Engineer: The target is a GST N-terminal domain-containing protein from a Clostridia bacterium.

Its sequence: MLKLYGTTACPSCRRVLEFARKHNIEVEEKDISTDEQSVKEVLEIGGKRQVPLLVDESANISMYESEEIIDYLKQKYVKEDSLLD

The starting nanobody, numbered sequentially along the chain: QVQLQESGGGLVQAGGSLRLSCAVSGITISTYNMYWYRQAPGKQRELVAIIFRSGYTVYADSAKGRFTISRDNTKNTVYLQMDNLKPEDTAVYYCNAAYSYLDYWGQGTQVTVSS

The predicted pose of the binder on its target:
Amino acid sequence: MLKLYGTTACPSCRRVLEFARKHNIEVEEKDISTDEQSVKEVLEIGGKRQVPLLVDESANISMYESEEIIDYLKQKYVKEDSLLD
Amino acid sequence: QVQLQESGGGLVQAGGSLRLSCAVSGITISTYNMYWYRQAPGKQRELVAIIFRSGYTVYADSAKGRFTISRDNTKNTVYLQMDNLKPEDTAVYYCNAAYSYLDYWGQGTQVTVSS
Repeated sequence: MLKLYGTTACPSCRRVLEFARKHNIEVEEKDISTDEQSVKEVLEIGGKRQVPLLVDESANISMYESEEIIDYLKQKYVKEDSLLD
Repeated sequence: QVQLQESGGGLVQAGGSLRLSCAVSGITISTYNMYWYRQAPGKQRELVAIIFRSGYTVYADSAKGRFTISRDNTKNTVYLQMDNLKPEDTAVYYCNAAYSYLDYWGQGTQVTVSS
């Protein structure tokens, strides 16, 4: 299960979500601007109130920084489709 | 030909430290994301740490505060410093270099932590 903590006013968060959608990567969105529980989760998991935060539950890993998040998703969840016949 | 060679494993008592090395040839590590994975007997391989091309590091929950991934681009080598080792850290540790859909693995080095 992939979760992305963010807000609607966060350009970096939107960039991650657009990448995920383009590549059919299923991500559960958690909006910290409207959900106090999500704020608590970001603080507990990441250690600071910052977005975007990616949590990959299948790998037991979490990370900040949209560029590294995108690079991680690209490596782990995007398959190179070499040929469609 | 790309080769990743892990070393530095062995037997250590709980609470001890080990430093793993991954010497890489055939590619330049600064252009790849570098990973450490581990696999204990009867378990699935699990991610331990990442050092991204940018130098940003990420750790699995089991490794945070105890393990440190680093690299030396002049030696084309990646390291995993493992401190405060626990019996649960016993596993074969694998180095992995990845960029886009390119994916290279080492053969692994055994780490055994006695209680």

Analyst: All structures and binding changes here are computed predictions, not measurements.

Engineer: The binder's N33, in CDR1, hydrogen-bonds to target D71, and its F52, in CDR2, rests against target M63, E68, D71 and Y72. Is binding diminished with N to S at position 33 and F to M at 52?

Analyst: Yes, predicted binding falls sharply, and no reliable pose emerges. Serine may be too short to reach D71, and flexible methionine may fill the ring's place poorly. The starting design remains our template, the best so far.

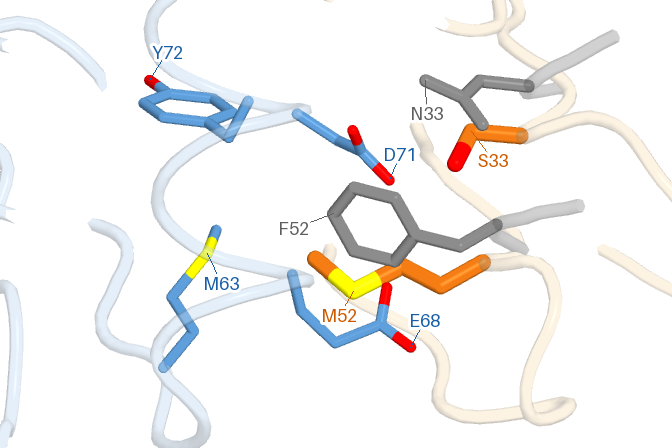
F52M and N33S near target M63, E68, D71 and Y72, with old side chains gray, new ones orange and target residues blue. The close-ups each come from a single predicted structure, whose polar contacts are dashed; some don't hold up in repeat predictions, and the text doesn't count them.

Engineer: Could you assess F to Y at that same position 52, with Y to S at 59, a CDR2 residue grazing target I61?

Analyst: A far worse binder is predicted, with no dependable placement. The added hydroxyl might crowd a snug site, though losing Y59 could also unsettle the nanobody.

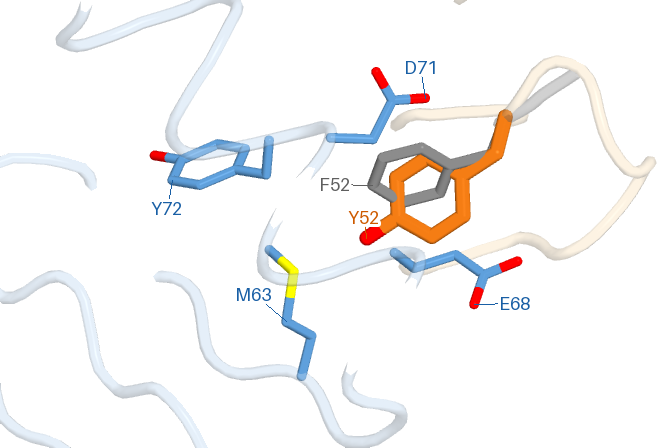
F52Y laid onto the template's pose, with target M63, E68, D71 and Y72.

Engineer: In which direction do Y to K at position 35 and V to D at 58 push binding? Y35 brushes target Q75, while V58 sits against target I61 and M63.

Analyst: Steeply downward in the prediction, and the pose is uncertain. Putting a charge against those nonpolar side chains is probably costly, but the lysine may contribute too.

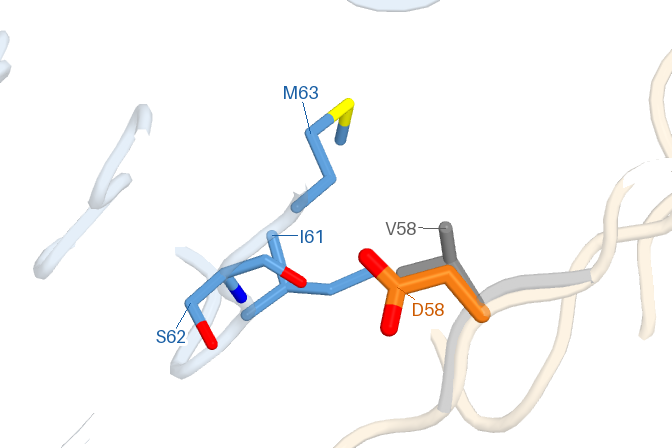
V58D laid onto the template's pose, with target I61, S62 and M63.

Engineer: S54 in CDR2 hydrogen-bonds to target E68, and L102 in CDR3 skims target Q75. Does binding suffer with S to E at position 54 and L to H at 102?

Analyst: Yes, the expected loss is large, with no trustworthy pose. Glutamate would replace a hydrogen-bond donor with a negative charge beside E68, so repulsion is a plausible cause.

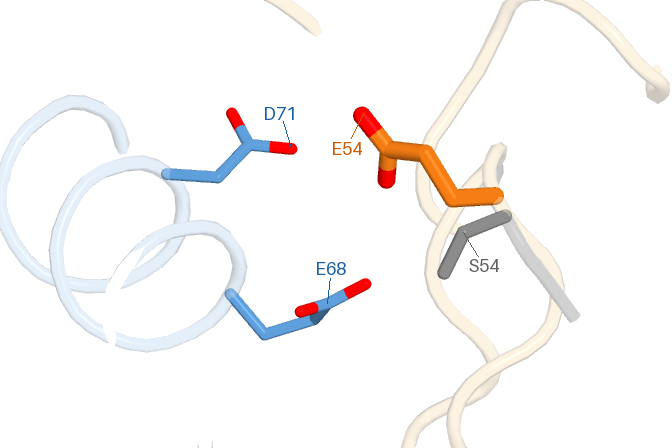
S54E laid onto the template's pose, with target E68 and D71.

Engineer: Would F to L at position 52 and Y to G at 101 make a better or worse binder? The phenylalanine lies against target M63, E68, D71 and Y72, the CDR3 tyrosine against target E80.

Analyst: Much worse, by prediction, and the complex cannot be placed with confidence. Leucine lacks the ring's flat face and glycine has no side chain, so both sites may lose packing.

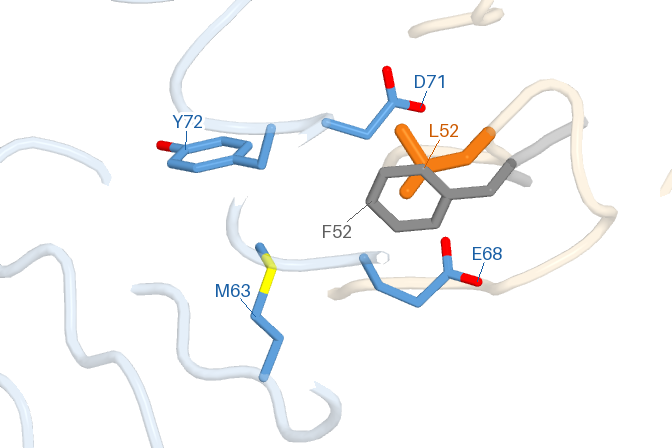
F52L with target M63, E68, D71 and Y72.

Engineer: Where do S to L at position 54 and Y to F at 101 take binding? Those are the partners of target E68 and E80, respectively.

Analyst: Far down in the model, with no settled pose. Each swap removes a hydroxyl. Only the serine's was making a hydrogen bond to the target, which makes it the likelier loss.

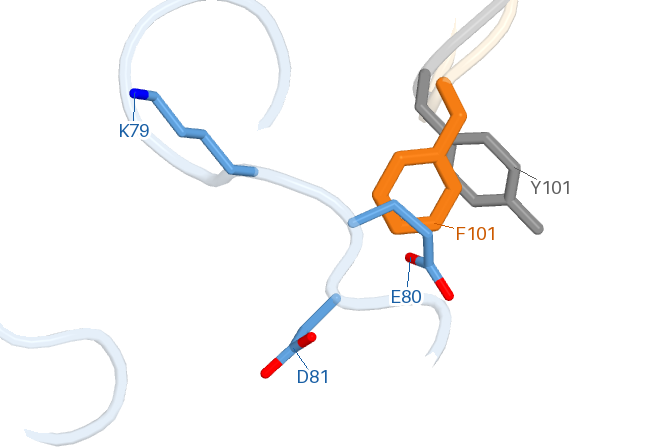
Y101F laid onto the template's pose, with target K79, E80 and D81.

Engineer: I50 in CDR2 nestles against target I61 and Y72. Is binding diminished by I to L at position 50, plus Y to K at 101, beside target E80?

Analyst: No, predicted binding is about the same. L50 keeps Y72 but loses I61, and K101 lies against target L83. The binder's N33 and Y35 gain hydrogen bonds to target Q75. Gains and losses may cancel, and the template stays unchanged.

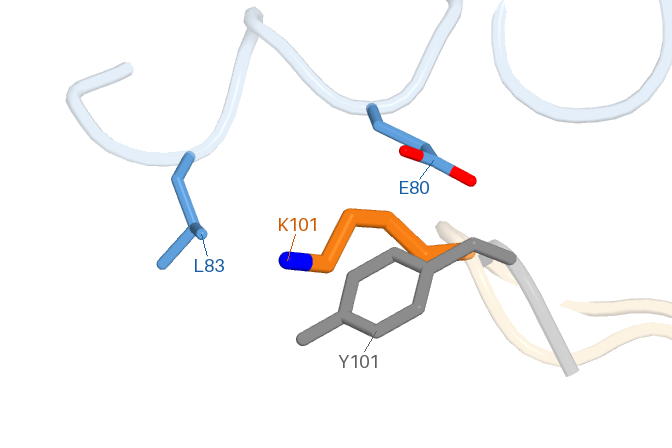
Y101K with target E80 and L83.

Engineer: How would you assess that same Y to K at position 101, paired with I to Y at 50, the residue touching target I61 and Y72?

Analyst: As a far worse binder in the prediction, without a credible pose. Only position 50 differs from the previous variant, so tyrosine there is implicated. It is probably too bulky for a space that accepts isoleucine or leucine.

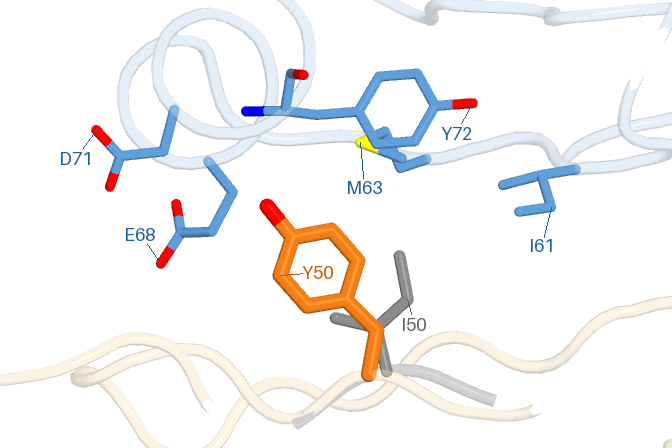
I50Y with target I61, M63, E68, D71 and Y72.

Engineer: Which way does binding move with Y to H at position 101 and D to S at 103? Y101 leans on target E80, and D103 just reaches target Q75.

Analyst: Upward, by prediction, so both swaps enter the template. H101 only grazes E80, and S103 only grazes Q75, so the contacts don't explain the gain. Shedding a negative charge near an acidic surface might help.

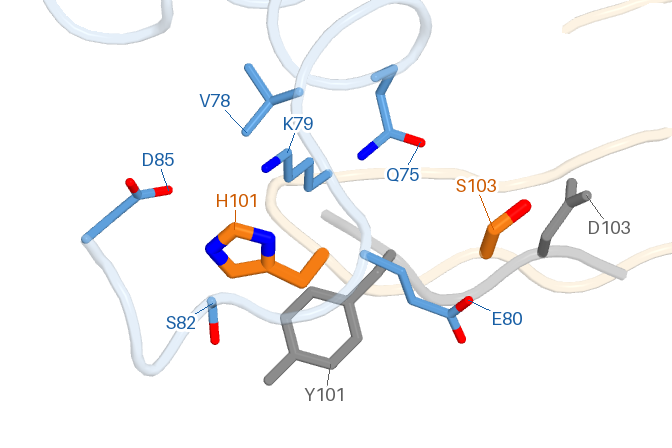
Y101H and D103S with target Q75, V78, K79, E80, S82 and D85.

Engineer: On this template, N33 still hydrogen-bonds to target D71, and Y59 lightly touches target N60 and I61. Do N to R at position 33 and Y to F at 59 weaken binding?

Analyst: Yes, greatly in the model, and no convincing pose is found. Arginine could in principle pair with D71, but may be too large here. The effect of F59 can't be separated out.

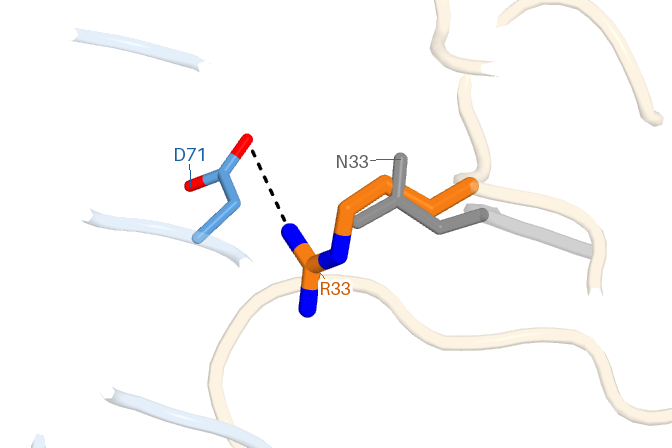
N33R with target D71.

Engineer: Better or worse with F to L at position 52 and S to A at 54? F52 now contacts target M63, E68 and D71, and S54 bonds to E68.

Analyst: Far worse is the prediction, with the pose unresolved. Both swaps keep or add nonpolar character, but they remove a ring and a hydroxyl that probably work together around E68.

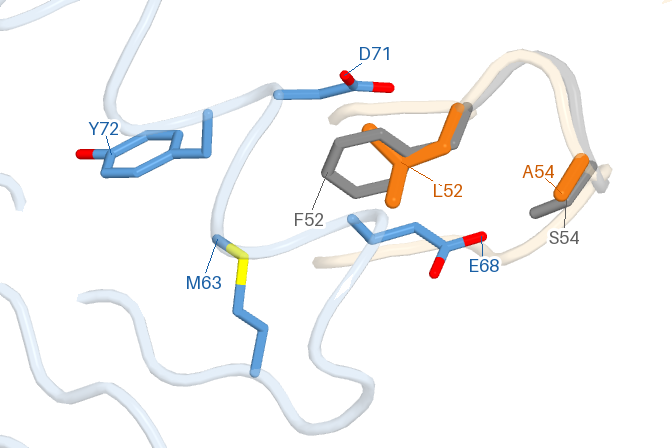
F52L and S54A laid onto the template's pose, with target M63, E68, D71 and Y72.

Engineer: In which direction do N to D at position 33 and A to G at 98 push binding? N33 bonds to target D71, and A98 in CDR3 presses against target Q75.

Analyst: Upward in the prediction, and both are carried forward. That is surprising, since D33 puts like charges together at D71 and G98 hardly meets Q75. However, the binder's R53 gains a salt bridge to D71, and its Y56 gains contact with target M63. Those gains may outweigh the repulsion, though neither swap can be credited alone.

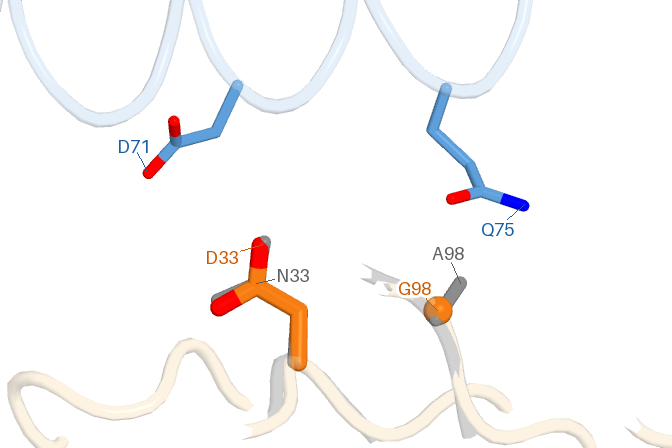
N33D and A98G with target D71 and Q75.

Engineer: Is binding diminished by R to K at position 53, the partner of target D71, and T to I at 57, which has no lasting target contact? Both are in CDR2.

Analyst: No, predicted binding is enhanced, and this becomes the template. K53 keeps the salt bridge, and I57 still makes no consistent contact, so the cause is unclear. Lysine may fit better, or isoleucine may steady the binder's backbone.

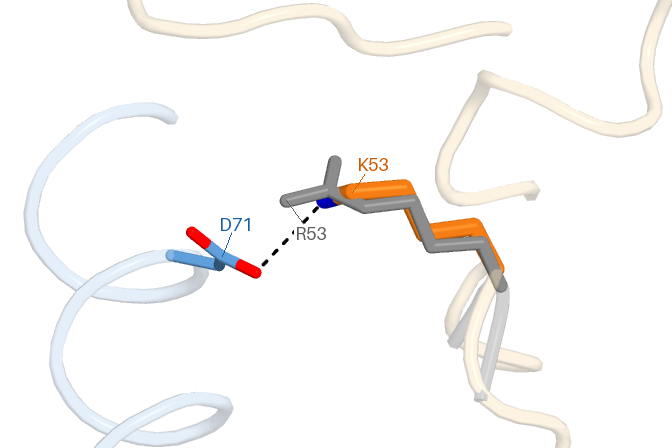
R53K with target D71.

Engineer: S100 in CDR3 makes a backbone-to-backbone hydrogen bond with target Q75, which L102 brushes. Could you assess S to G at position 100 with L to G at 102?

Analyst: A worse binder is expected. G100 loses that bond and merely skims target L83, while G102 has no stable contact. The binder's N96 gains a hydrogen bond to Q75, but the glycines may leave the loop too flexible.

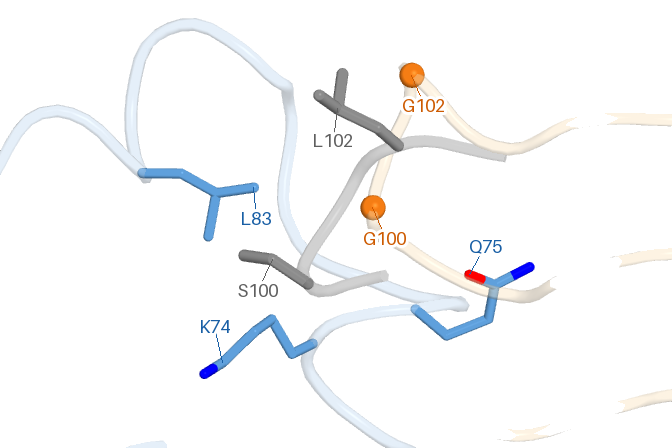
S100G and L102G with target K74, Q75 and L83.

Engineer: Which way do S to R at position 54 and N to Y at 96 move binding? S54 bonds to target E68, and N96 has slight contact with target Q75.

Analyst: Downward, in the model. Yet R54 forms salt bridges with target E67, E68 and D71, and Y96 hydrogen-bonds to Q75. The contacts don't account for the decline. Perhaps larger side chains bring strain or desolvation costs that exceed the benefit.

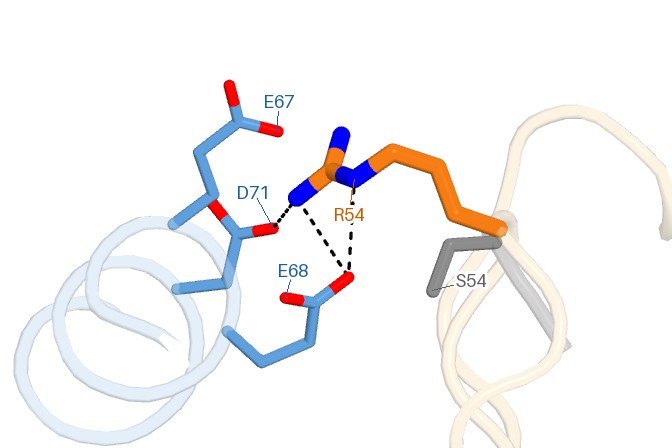
S54R with target E67, E68 and D71.

Engineer: Does binding weaken with S to G at position 100 and S to D at 103? S100 has the backbone bond to target Q75, and S103 grazes that residue.

Analyst: Yes, it is predicted to weaken. G100 just brushes target K74, Q75 and L83, and D103 stays in light contact with Q75. Both G100 variants lose the backbone bond, suggesting serine helps hold the loop in shape. The restored negative charge may also hurt.

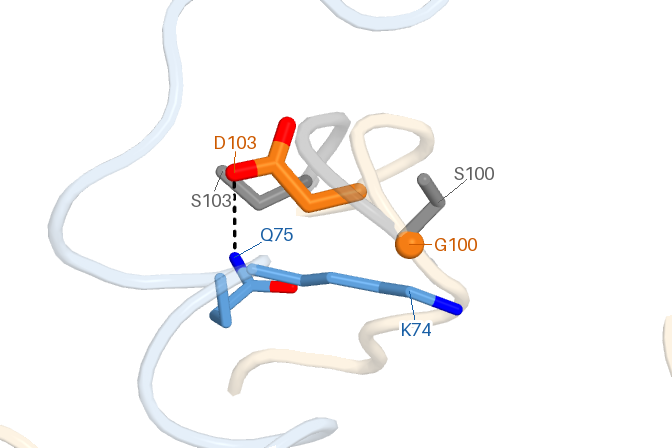
S100G and S103D with target K74 and Q75.

Engineer: Y35 now rests on target Q75. Y56 lies across target M63, Y64, E65 and E68, hydrogen-bonding to the Y64 backbone. Is Y to N at both positions 35 and 56 better or worse?

Analyst: Far worse, by prediction. N35 only skims target Q75 and K76. N56 contacts and hydrogen-bonds to E68 but loses the rest. The binder's F52 also loses target M63, although I50 regains target I61. Small amides probably cannot replace the rings' broad surfaces.

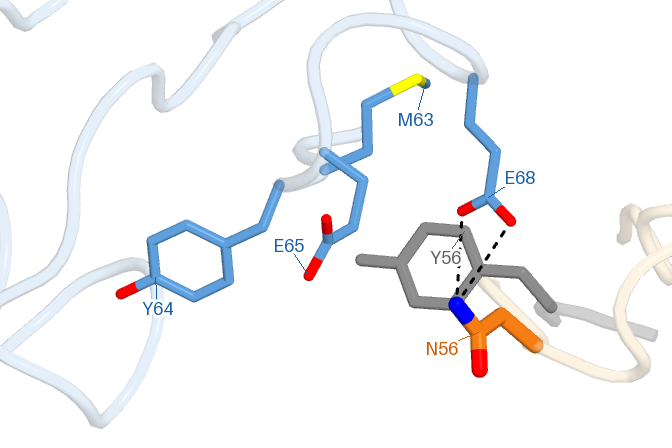
Y56N with target M63, Y64, E65 and E68.

Engineer: And the direction for Y to F at position 56, with S to N at 103? Y56 has that packing and backbone bond, and S103 grazes target Q75.

Analyst: Sharply downward in the model. F56 still meets target Y64, E65 and E68, but the backbone bond disappears, and both F56 and F52 lose target M63. N103 gains a hydrogen bond to Q75. The tyrosine hydroxyl likely anchors this loop, though neither swap is isolated.

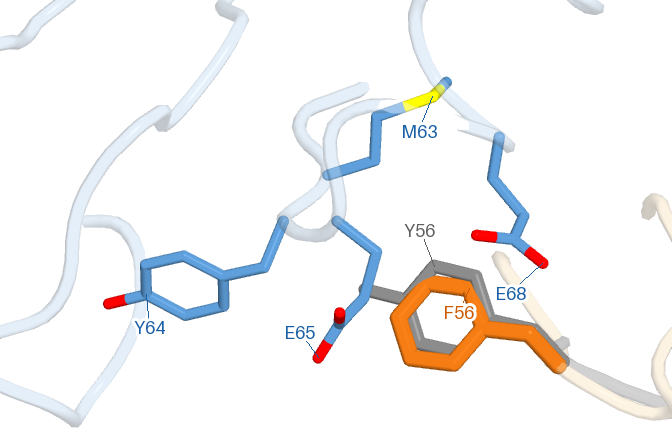
Y56F with target M63, Y64, E65 and E68.

Engineer: Which design comes out best overall?

Analyst: The template carrying N to D at 33, R to K at 53, T to I at 57, A to G at 98, Y to H at 101 and D to S at 103. It is predicted to bind far better than the start, with a confidently modelled interface.

Its sequence: QVQLQESGGGLVQAGGSLRLSCAVSGITISTYDMYWYRQAPGKQRELVAIIFKSGYIVYADSAKGRFTISRDNTKNTVYLQMDNLKPEDTAVYYCNAGYSHLSYWGQGTQVTVSS

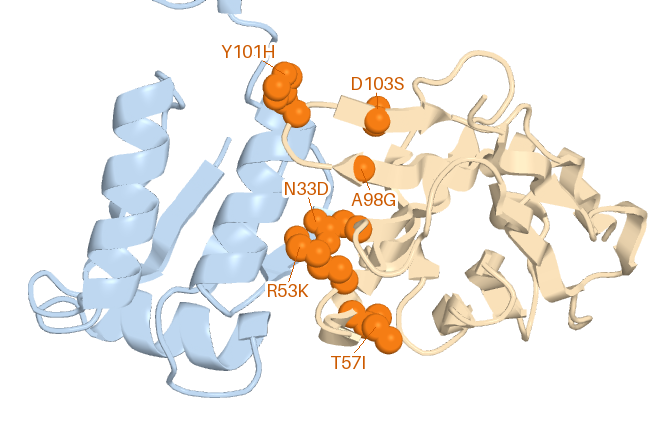
The final complex, with the target pale blue, the binder pale orange and side chains that differ from the start as orange spheres.

Engineer: What does this target want from a binder?

Analyst: The predictions favor a closely fitted CDR2 over the target's I61 to M63 strand and neighboring acidic helix. That means phenylalanine at 52 against M63, E68, D71 and Y72, a small hydrogen-bond donor at 54 for E68, and a positive charge at 53 for D71. Tyrosine at 56 supplies both a ring and a hydroxyl for the Y64 backbone. Aliphatic residues at 47, 50 and 58 cover target I61, M63 and Y72, while the binder's D61 bonds backbone to backbone with target N60.

Further along, they favor the binder's Y35 and the S100 backbone against target Q75, and accommodate H101 against target V78 and E80.

They disfavor tyrosine at 50 and, on the evidence of paired swaps, replacing F52, S54 or Y56, or placing arginine at 33, aspartate at 58 or glycine at 100. Even on this acidic surface, extra salt bridges do not guarantee better predicted binding, and preserving the fit appears to matter more.